Tuning a minibinder against a MarR family regulator

A lone histidine sits among the mostly nonpolar side chains of a helical site on the target, a DNA-binding transcriptional regulator of the MarR family from Actinomycetes. The binder is a 79-residue protein that meets it with two helices and a trailing loop.

Target sequence: MALYSENRQAAAQAVLFHAAVASRAGLNVTDVTCLALLDKEGPMTAGQLARRTGLSKGGAITAVIDRLEKGGFARRRRDAVDRRQVIVELVRDGAYAELQGIFERFSKAYTALIEEYTDAEIAVLLDFARRSNELVRSQTEEIRSR

Starting binder: SDDNEEMLDIAEAARQHAQFLAEDIMEELEENPNGDPEERRRLKRLLVFALFEIQALSQLIDYLSRGGSADAFGFRFEN

Modelled complex:
Amino acid sequence: MALYSENRQAAAQAVLFHAAVASRAGLNVTDVTCLALLDKEGPMTAGQLARRTGLSKGGAITAVIDRLEKGGFARRRRDAVDRRQVIVELVRDGAYAELQGIFERFSKAYTALIEEYTDAEIAVLLDFARRSNELVRSQTEEIRSR
Amino acid sequence: SDDNEEMLDIAEAARQHAQFLAEDIMEELEENPNGDPEERRRLKRLLVFALFEIQALSQLIDYLSRGGSADAFGFRFEN
Repeated sequence: MALYSENRQAAAQAVLFHAAVASRAGLNVTDVTCLALLDKEGPMTAGQLARRTGLSKGGAITAVIDRLEKGGFARRRRDAVDRRQVIVELVRDGAYAELQGIFERFSKAYTALIEEYTDAEIAVLLDFARRSNELVRSQTEEIRSR
Repeated sequence: SDDNEEMLDIAEAARQHAQFLAEDIMEELEENPNGDPEERRRLKRLLVFALFEIQALSQLIDYLSRGGSADAFGFRFEN
């Protein structure tokens, strides 16, 4: 029971953290997700970005890209090979740098916490997480197959 | 409600962040089974973070998707 209660609190804190980060950047959380993807994967078309983030509804990805451009986080350009394609790319030396710093500070703090655990303790945590995910997957499949 | 819809949007985006991270880590660990032990140690720790975050957010998303109240889950957003 204590573990279940802690999981609920963790979800609440994760939501509050992501909302606070996005708000500080003048963005919503979906916008920040798109920036993270552009940072990880590099330049991509609006269609690719929409598919990767689940924003297939018409106009949703365009609104995101507009906000990112207005904020100085990203820009549009024509594809050098297929000039009919519009590519979205991250502006690395602008507003994104501050956002990246926030995530870096969080990452450093979390790393310090996790280093307080031994390799054996981490192995147990990882085993539990994997088994929990499989349980949920299995139970979901049973509901759908009935 | 508007509160549940906003909360759900944020939770889904946050889970997607964690899923991207977990996918990257798992791919790296699988592709380099004999890689640098210290880097593998670091990646396993980061994977624990991502998997627990995914699990916690999935429970919240499920709860809200079924019409559960954000208040009952234990928090509110301030405007």

All structures and binding changes here are computed, and none has been checked by experiment. Each candidate carries one mutation in the binder and is compared with the parent, the best design so far. A mutation is carried forward only if it improves on the parent.

Candidate 1. Does Gly74Asp leave binding unchanged? Prediction: yes, essentially unchanged. Gly74, in the binder's loop, has no stable contact with the target, and aspartate only grazes target Gln9 and Ala12. The new charge seems to find no useful partner.

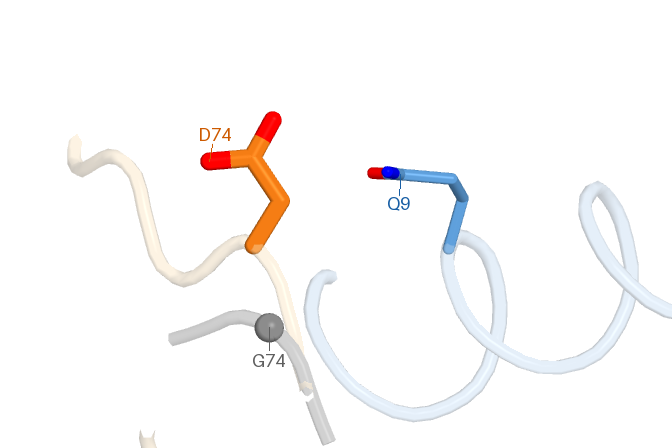
Gly74Asp beside target Gln9, with the old side chain in gray, the new one in orange and target residues in blue. Throughout, dashed lines are the polar contacts of just the one model drawn; the description keeps to bonds found in a majority of the models.

Candidate 2. Which binds more tightly, the Phe77Tyr variant or the parent? Prediction: neither; they look equivalent. Phe77, near the end of the loop, rests on target Val15. Tyrosine gives up that contact, and binder Phe75 also leaves Val15, suggesting that the loop's hold there contributes little.

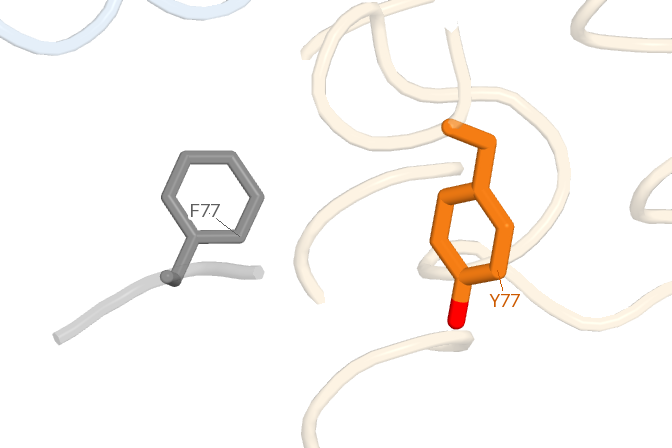
Phe77Tyr, with the old binder overlaid on the new pose and no target residue near enough to draw.

Candidate 3. Would you expect Phe77Met to help the binder engage the target? Prediction: no, engagement seems unaffected. Methionine is nonpolar and flexible, yet it too fails to settle on target Val15. With both replacements tolerated, the Phe77 contact looks dispensable.

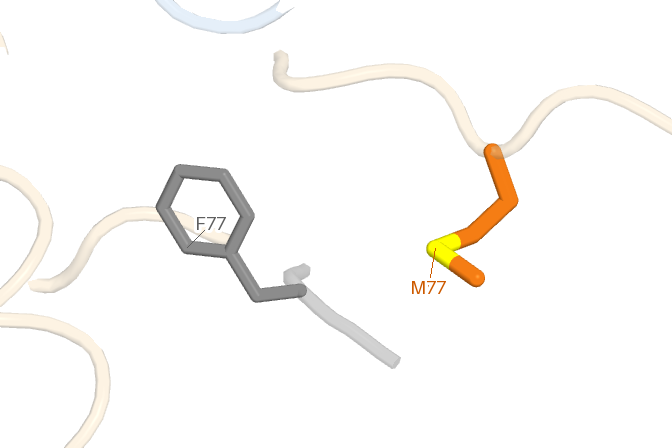
Phe77Met, with the old binder overlaid on the new pose and no target residue within drawing range.

Candidate 4. What is the expected effect of Arg76Val on binding? Prediction: likely comparable to the parent. Arg76, in the loop, only brushes target Leu16, and valine makes no lasting contact. Binder Ala56 also slips off target Ala10. With no salt bridge to the target, the arginine probably has little to lose.

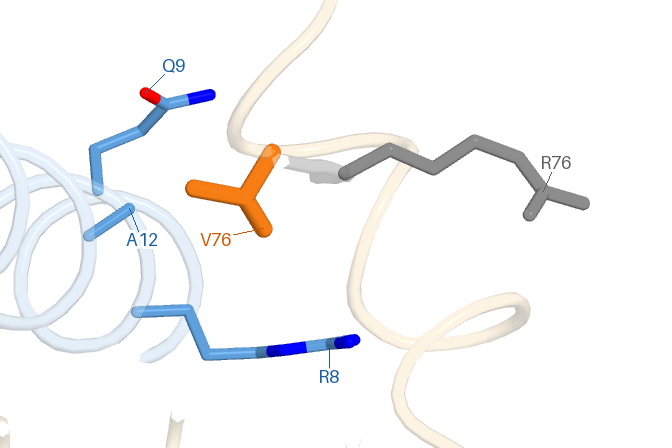
Arg76Val near target Arg8, Gln9 and Ala12, with the old binder overlaid on the new pose.

Candidate 5. Does Ala72Ile disrupt association with the target? Prediction: no, association is unaffected. The loop backbone at Ala72 hydrogen-bonds to target Arg8, whereas isoleucine merely skims target Ala12. Binder Phe20 gains contact with target Lys40, while binder Glu53 loses its hydrogen bond to target His18, the site's histidine. Neither hydrogen bond appears indispensable by itself.

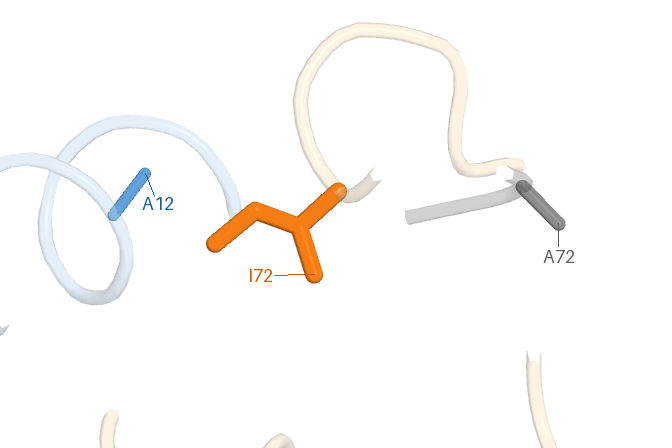
Ala72Ile near target Ala12, with the old binder overlaid on the new pose.

Candidate 6. Does Ala11Phe leave binding unchanged? Prediction: no, binding drops sharply. Binder Ala11, in the first helix, makes only glancing contact with target Val15. With phenylalanine, the complex cannot be modelled reliably. A plausible reading is that the ring has no room, so a light contact need not mean free space.

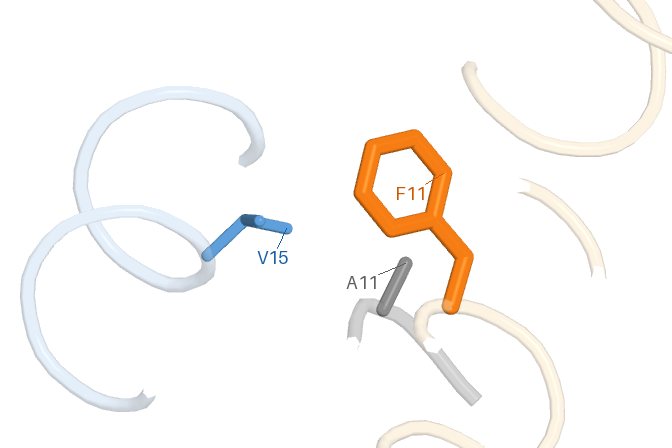
Ala11Phe beside target Val15.

Candidate 7. Which binds more tightly, the Met7Ala variant or the parent? Prediction: they come out about even. Met7, early in the first helix, just reaches target Val15, and alanine falls short. Elsewhere, binder His17 replaces Glu53 as the hydrogen-bond partner of target His18, and binder Leu51 meets target Arg130. The long side chain seems optional.

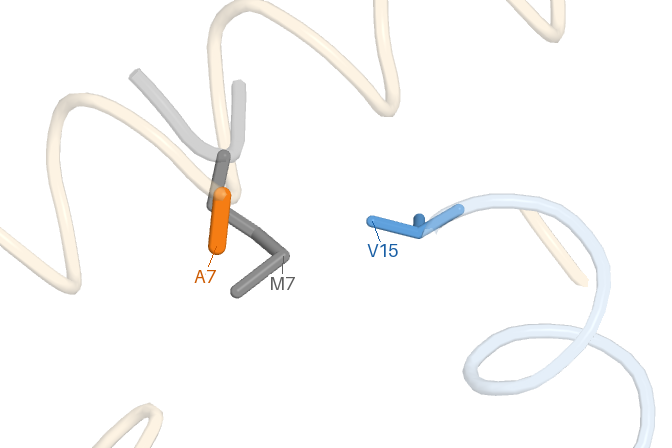
Met7Ala beside target Val15.

Candidate 8. Would you expect Phe75Tyr to help engagement? Prediction: no, it should make little difference. Loop residue Phe75 lies against target Ala12 and Val15. Tyrosine shifts to Val15 and Leu16, while binder Phe73 picks up Ala12. The same nonpolar patch stays covered, which may explain the even result.

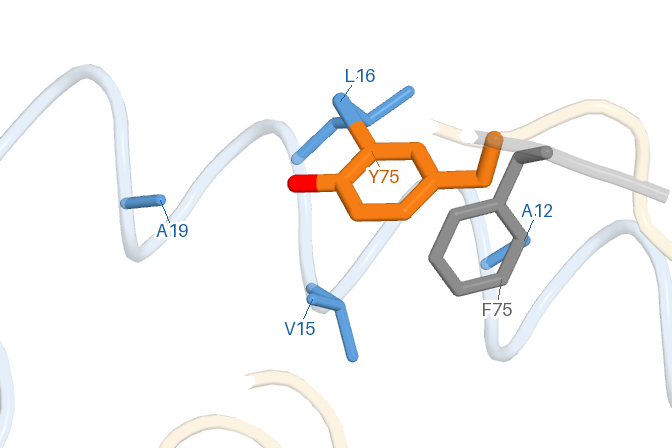
Phe75Tyr with target Ala12, Val15, Leu16 and Ala19.

Candidate 9. What is the expected effect of Phe20Lys on binding? Prediction: likely impaired. Phe20, in the first helix, covers target Thr33 and Leu37, and the lysine variant has no dependable bound arrangement. Lysine probably covers this surface poorly, and its positive charge may be unwelcome near target Lys40 and Arg52.

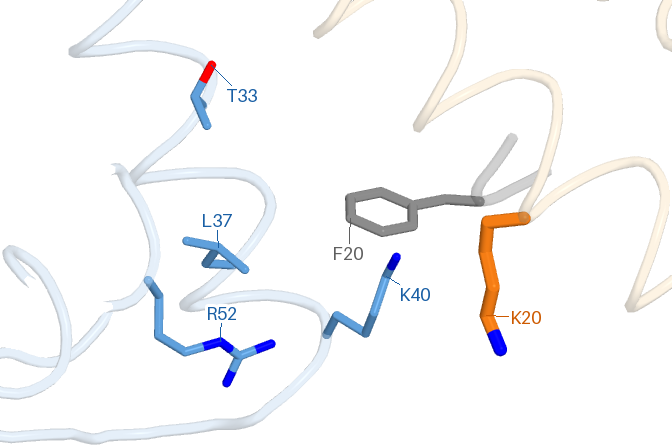
Phe20Lys with target Thr33, Leu37, Lys40 and Arg52.

Candidate 10. Does Glu53Leu disrupt association? Prediction: yes, severely. Glu53, in the second helix, sits against target Ala14 and hydrogen-bonds to target His18. With leucine, the binder's placement becomes uncertain. Candidate 5 loses that bond without penalty, so the trouble may lie more in forcing a branched, nonpolar side chain against the polar histidine.

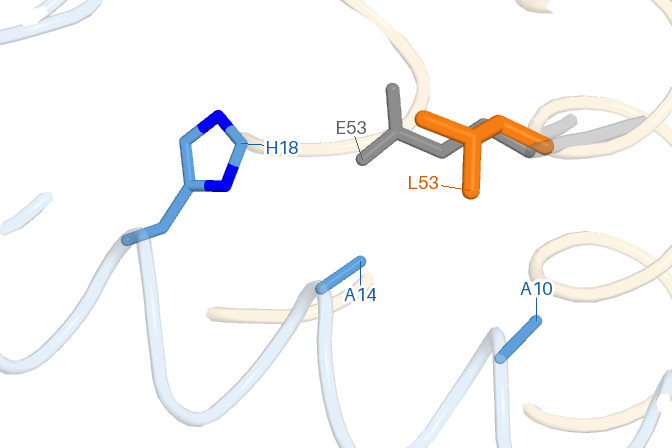
Glu53Leu with target Ala10, Ala14 and His18.

Candidate 11. Does Phe73Ile leave binding unchanged? Prediction: yes, about the same. The ring of loop residue Phe73 leans on target Arg8, which isoleucine scarcely reaches. Binder Met7 gains contact with target Ala12, and binder Ala56 leaves target Ala10. Loosening the contact with Arg8 appears to cost little.

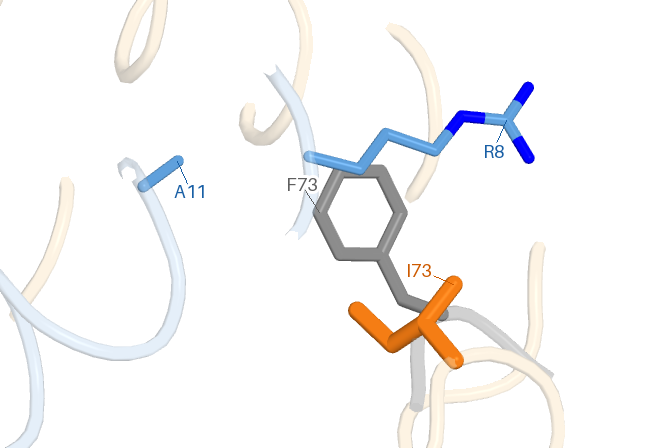
Phe73Ile with target Arg8 and Ala11.

Candidate 12. Which binds more tightly, the Asp62Asn variant or the parent? Prediction: the variant, by a wide margin. Asp62, late in the second helix, has no persistent target contact, but asparagine hydrogen-bonds to target Thr140. The amide is similar in size, can donate as well as accept a hydrogen bond, and is probably easier to bury than a charge.

Distant contacts change too, so the new bond may not be the whole reason. Binder Phe20 reaches target Thr53, binder Lys44 meets target Leu126, and binder Glu23 forms a salt bridge with target Arg52, while the bridge from binder Asp24 to target Lys40 lapses. Asp62Asn is carried forward in the new parent.

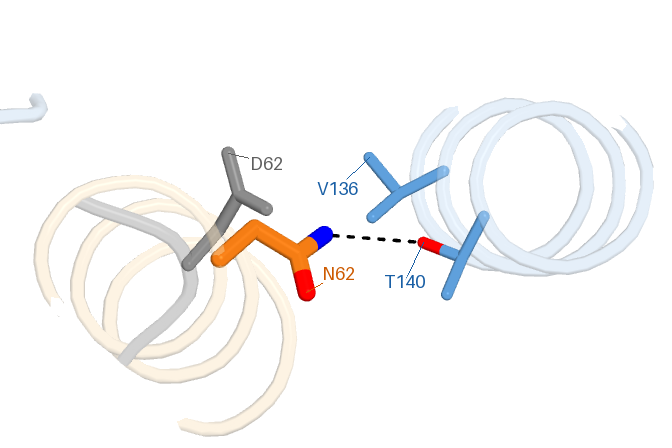
Asp62Asn with target Val136 and Thr140.

Candidate 13. Would you expect Phe75Leu to help engagement? Prediction: no, engagement seems unaffected. In the current parent, Phe75 touches target Ala12, Val15 and Leu16, and leucine keeps them all. Taken with the tyrosine result, this suggests that the patch accepts various bulky hydrophobic groups, aromatic or not.

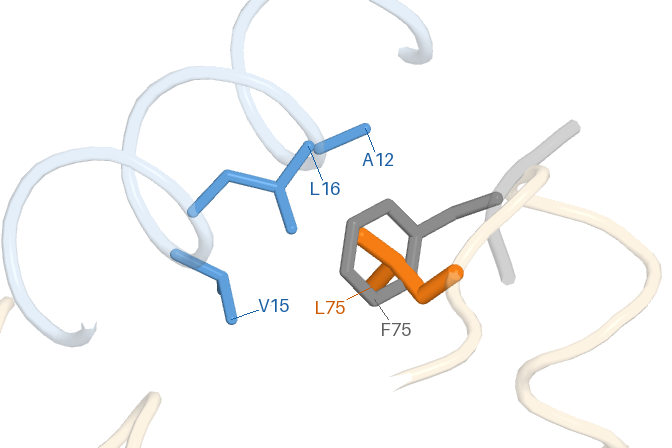
Phe75Leu with target Ala12, Val15 and Leu16.

Candidate 14. What is the expected effect of Arg41Val on binding? Prediction: likely much weaker than the parent. Arg41, early in the second helix, forms salt bridges with target Glu115 and Asp119. Valine is short and uncharged, and hardly reaches Asp119. Along the first helix, binder Gln16 and Phe20 also lose their hold on target Thr53. New contacts, including binder Ile54 with target Asn133, fail to compensate, so the charge pairing is probably an anchor.

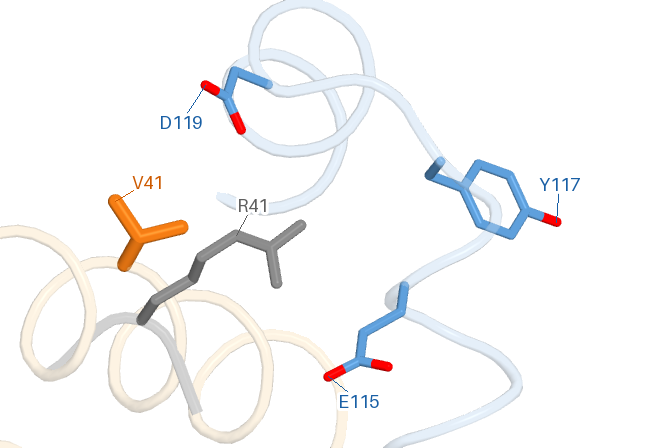
Arg41Val with target Glu115, Tyr117 and Asp119.

Candidate 15. Does Ala14Ser disrupt association? Prediction: no, association is about the same. Binder Ala14, in the first helix, fits against target His18, and serine does likewise, although binder Phe75 drifts off target Val15. The hydroxyl adds little bulk, which is presumably why it is tolerated.

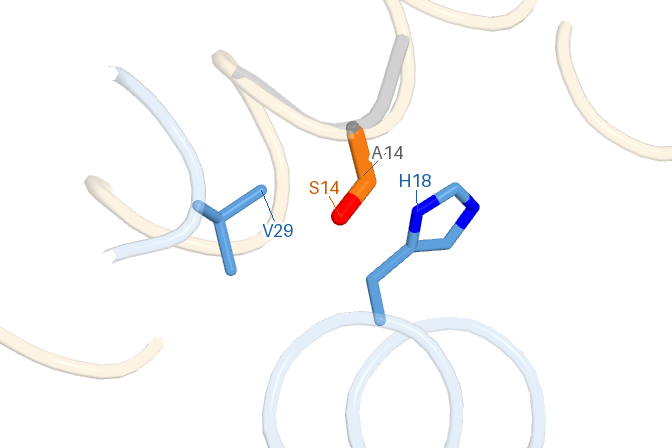
Ala14Ser with target His18 and Val29.

Candidate 16. Does Ala14Val leave binding unchanged? Prediction: no, binding goes down. Valine still touches target His18, but binder His17, a helical turn away, loses contact with target His18, Thr33 and Ala36. Gains elsewhere, such as a salt bridge from binder Arg45 to target Glu115, do not make up for it. Since serine is tolerated, valine's branched bulk is the likely problem.

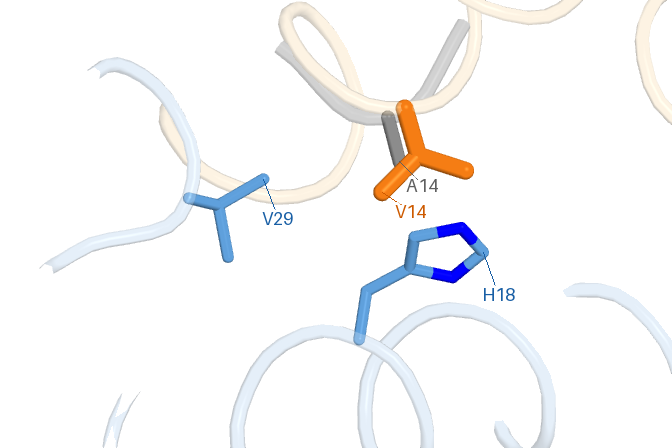
Ala14Val with target His18 and Val29.

Candidate 17. Which binds more tightly, the Ala56Ile variant or the parent? Prediction: neither has a clear edge. Ala56, in the second helix, lies against target Ala10 and Ala11, as does isoleucine. Other contacts lapse, including binder His17 with target His18 and binder Glu23 with target Arg52. The extra bulk seems to be accommodated without any net benefit.

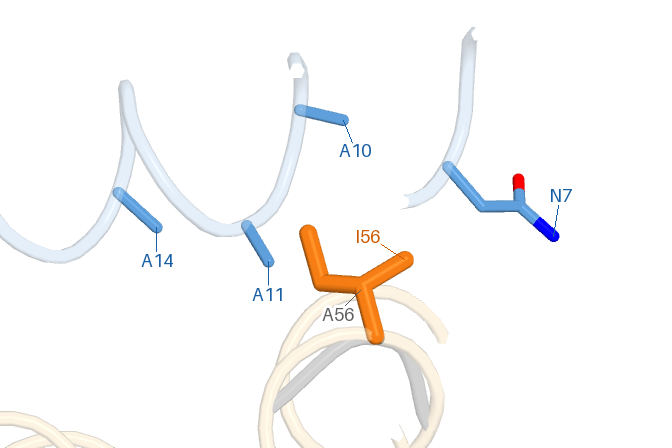
Ala56Ile with target Asn7, Ala10, Ala11 and Ala14.

Candidate 18. Would you expect Phe73Tyr to help engagement? Prediction: yes, it should help. Both rings rest on target Arg8, while binder Ala56 loses target Ala10 and binder Gln59 loses a hydrogen bond to target Asn7. These contacts do not explain the gain. Tyrosine's more polar ring may suit the arginine better than either phenylalanine or isoleucine, but that is conjecture. Phe73Tyr joins Asp62Asn in the parent.

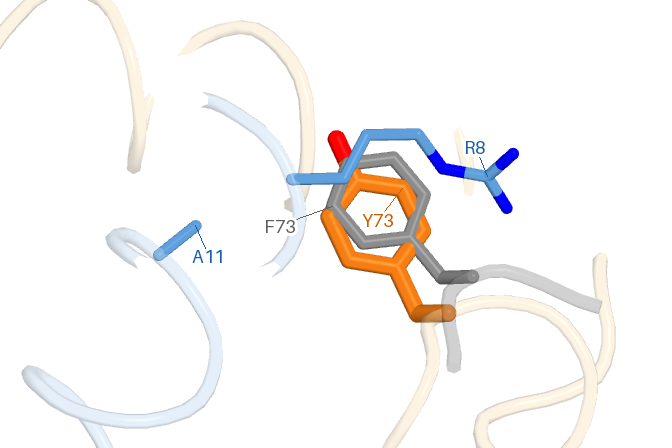
Phe73Tyr with target Arg8 and Ala11.

Candidate 19. What is the expected effect of Phe49Tyr on binding? Prediction: likely comparable to the parent. Phe49, in the second helix, nestles against target Phe106 and Tyr110, and tyrosine preserves this aromatic cluster. Binder Ala56 regains target Ala10, while binder Gln16 loses its hydrogen bond to the backbone of target Thr53. The hydroxyl appears to add nothing useful.

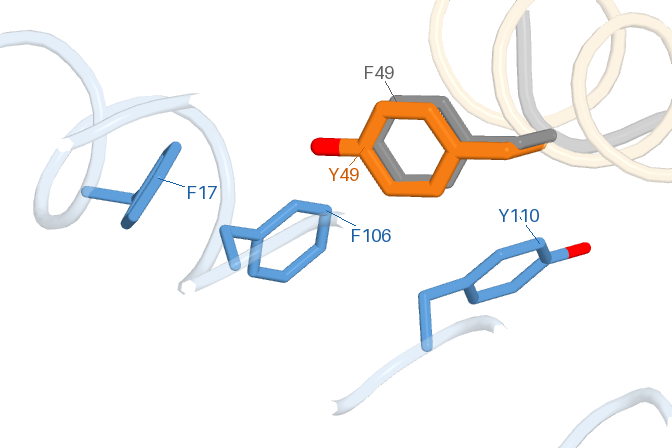
Phe49Tyr with target Phe17, Phe106 and Tyr110.

The best design overall is candidate 18, which carries Asp62Asn and Phe73Tyr. It is predicted to bind far better than the starting binder, and its interface is modelled with confidence.

Final binder: SDDNEEMLDIAEAARQHAQFLAEDIMEELEENPNGDPEERRRLKRLLVFALFEIQALSQLINYLSRGGSADAYGFRFEN

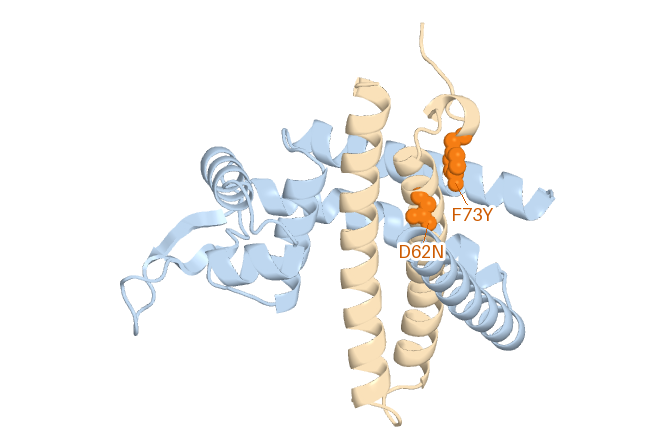
The final complex, with the target in pale blue, the binder in pale orange and the side chains that differ from the start as orange spheres.

What does this target want from a binder? The predictions favor a positive residue at binder position 41, facing target Glu115 and Asp119, and a hydrophobic ring at 20, over target Thr33 and Leu37. Around target His18, they favor glutamate at 53 and a small residue, alanine or serine, at 14. They also favor a neutral amide at 62, bonded to target Thr140, and tyrosine at 73, against target Arg8.

Position 49 accepts either phenylalanine or tyrosine beside target Phe106 and Tyr110. Binder Leu47, Val48, Leu51 and Phe52 cover the target's helix from Leu125 to Ala129, and binder Arg45 also pairs with target Asp119, though no mutation tests these residues. Positions 7 and 56, and most of the loop, look forgiving.

The predictions argue against a large ring at binder position 11, branched bulk at 14, a positive charge at 20, a short nonpolar residue at 41, a nonpolar replacement for Glu53 and a return to the acid at 62.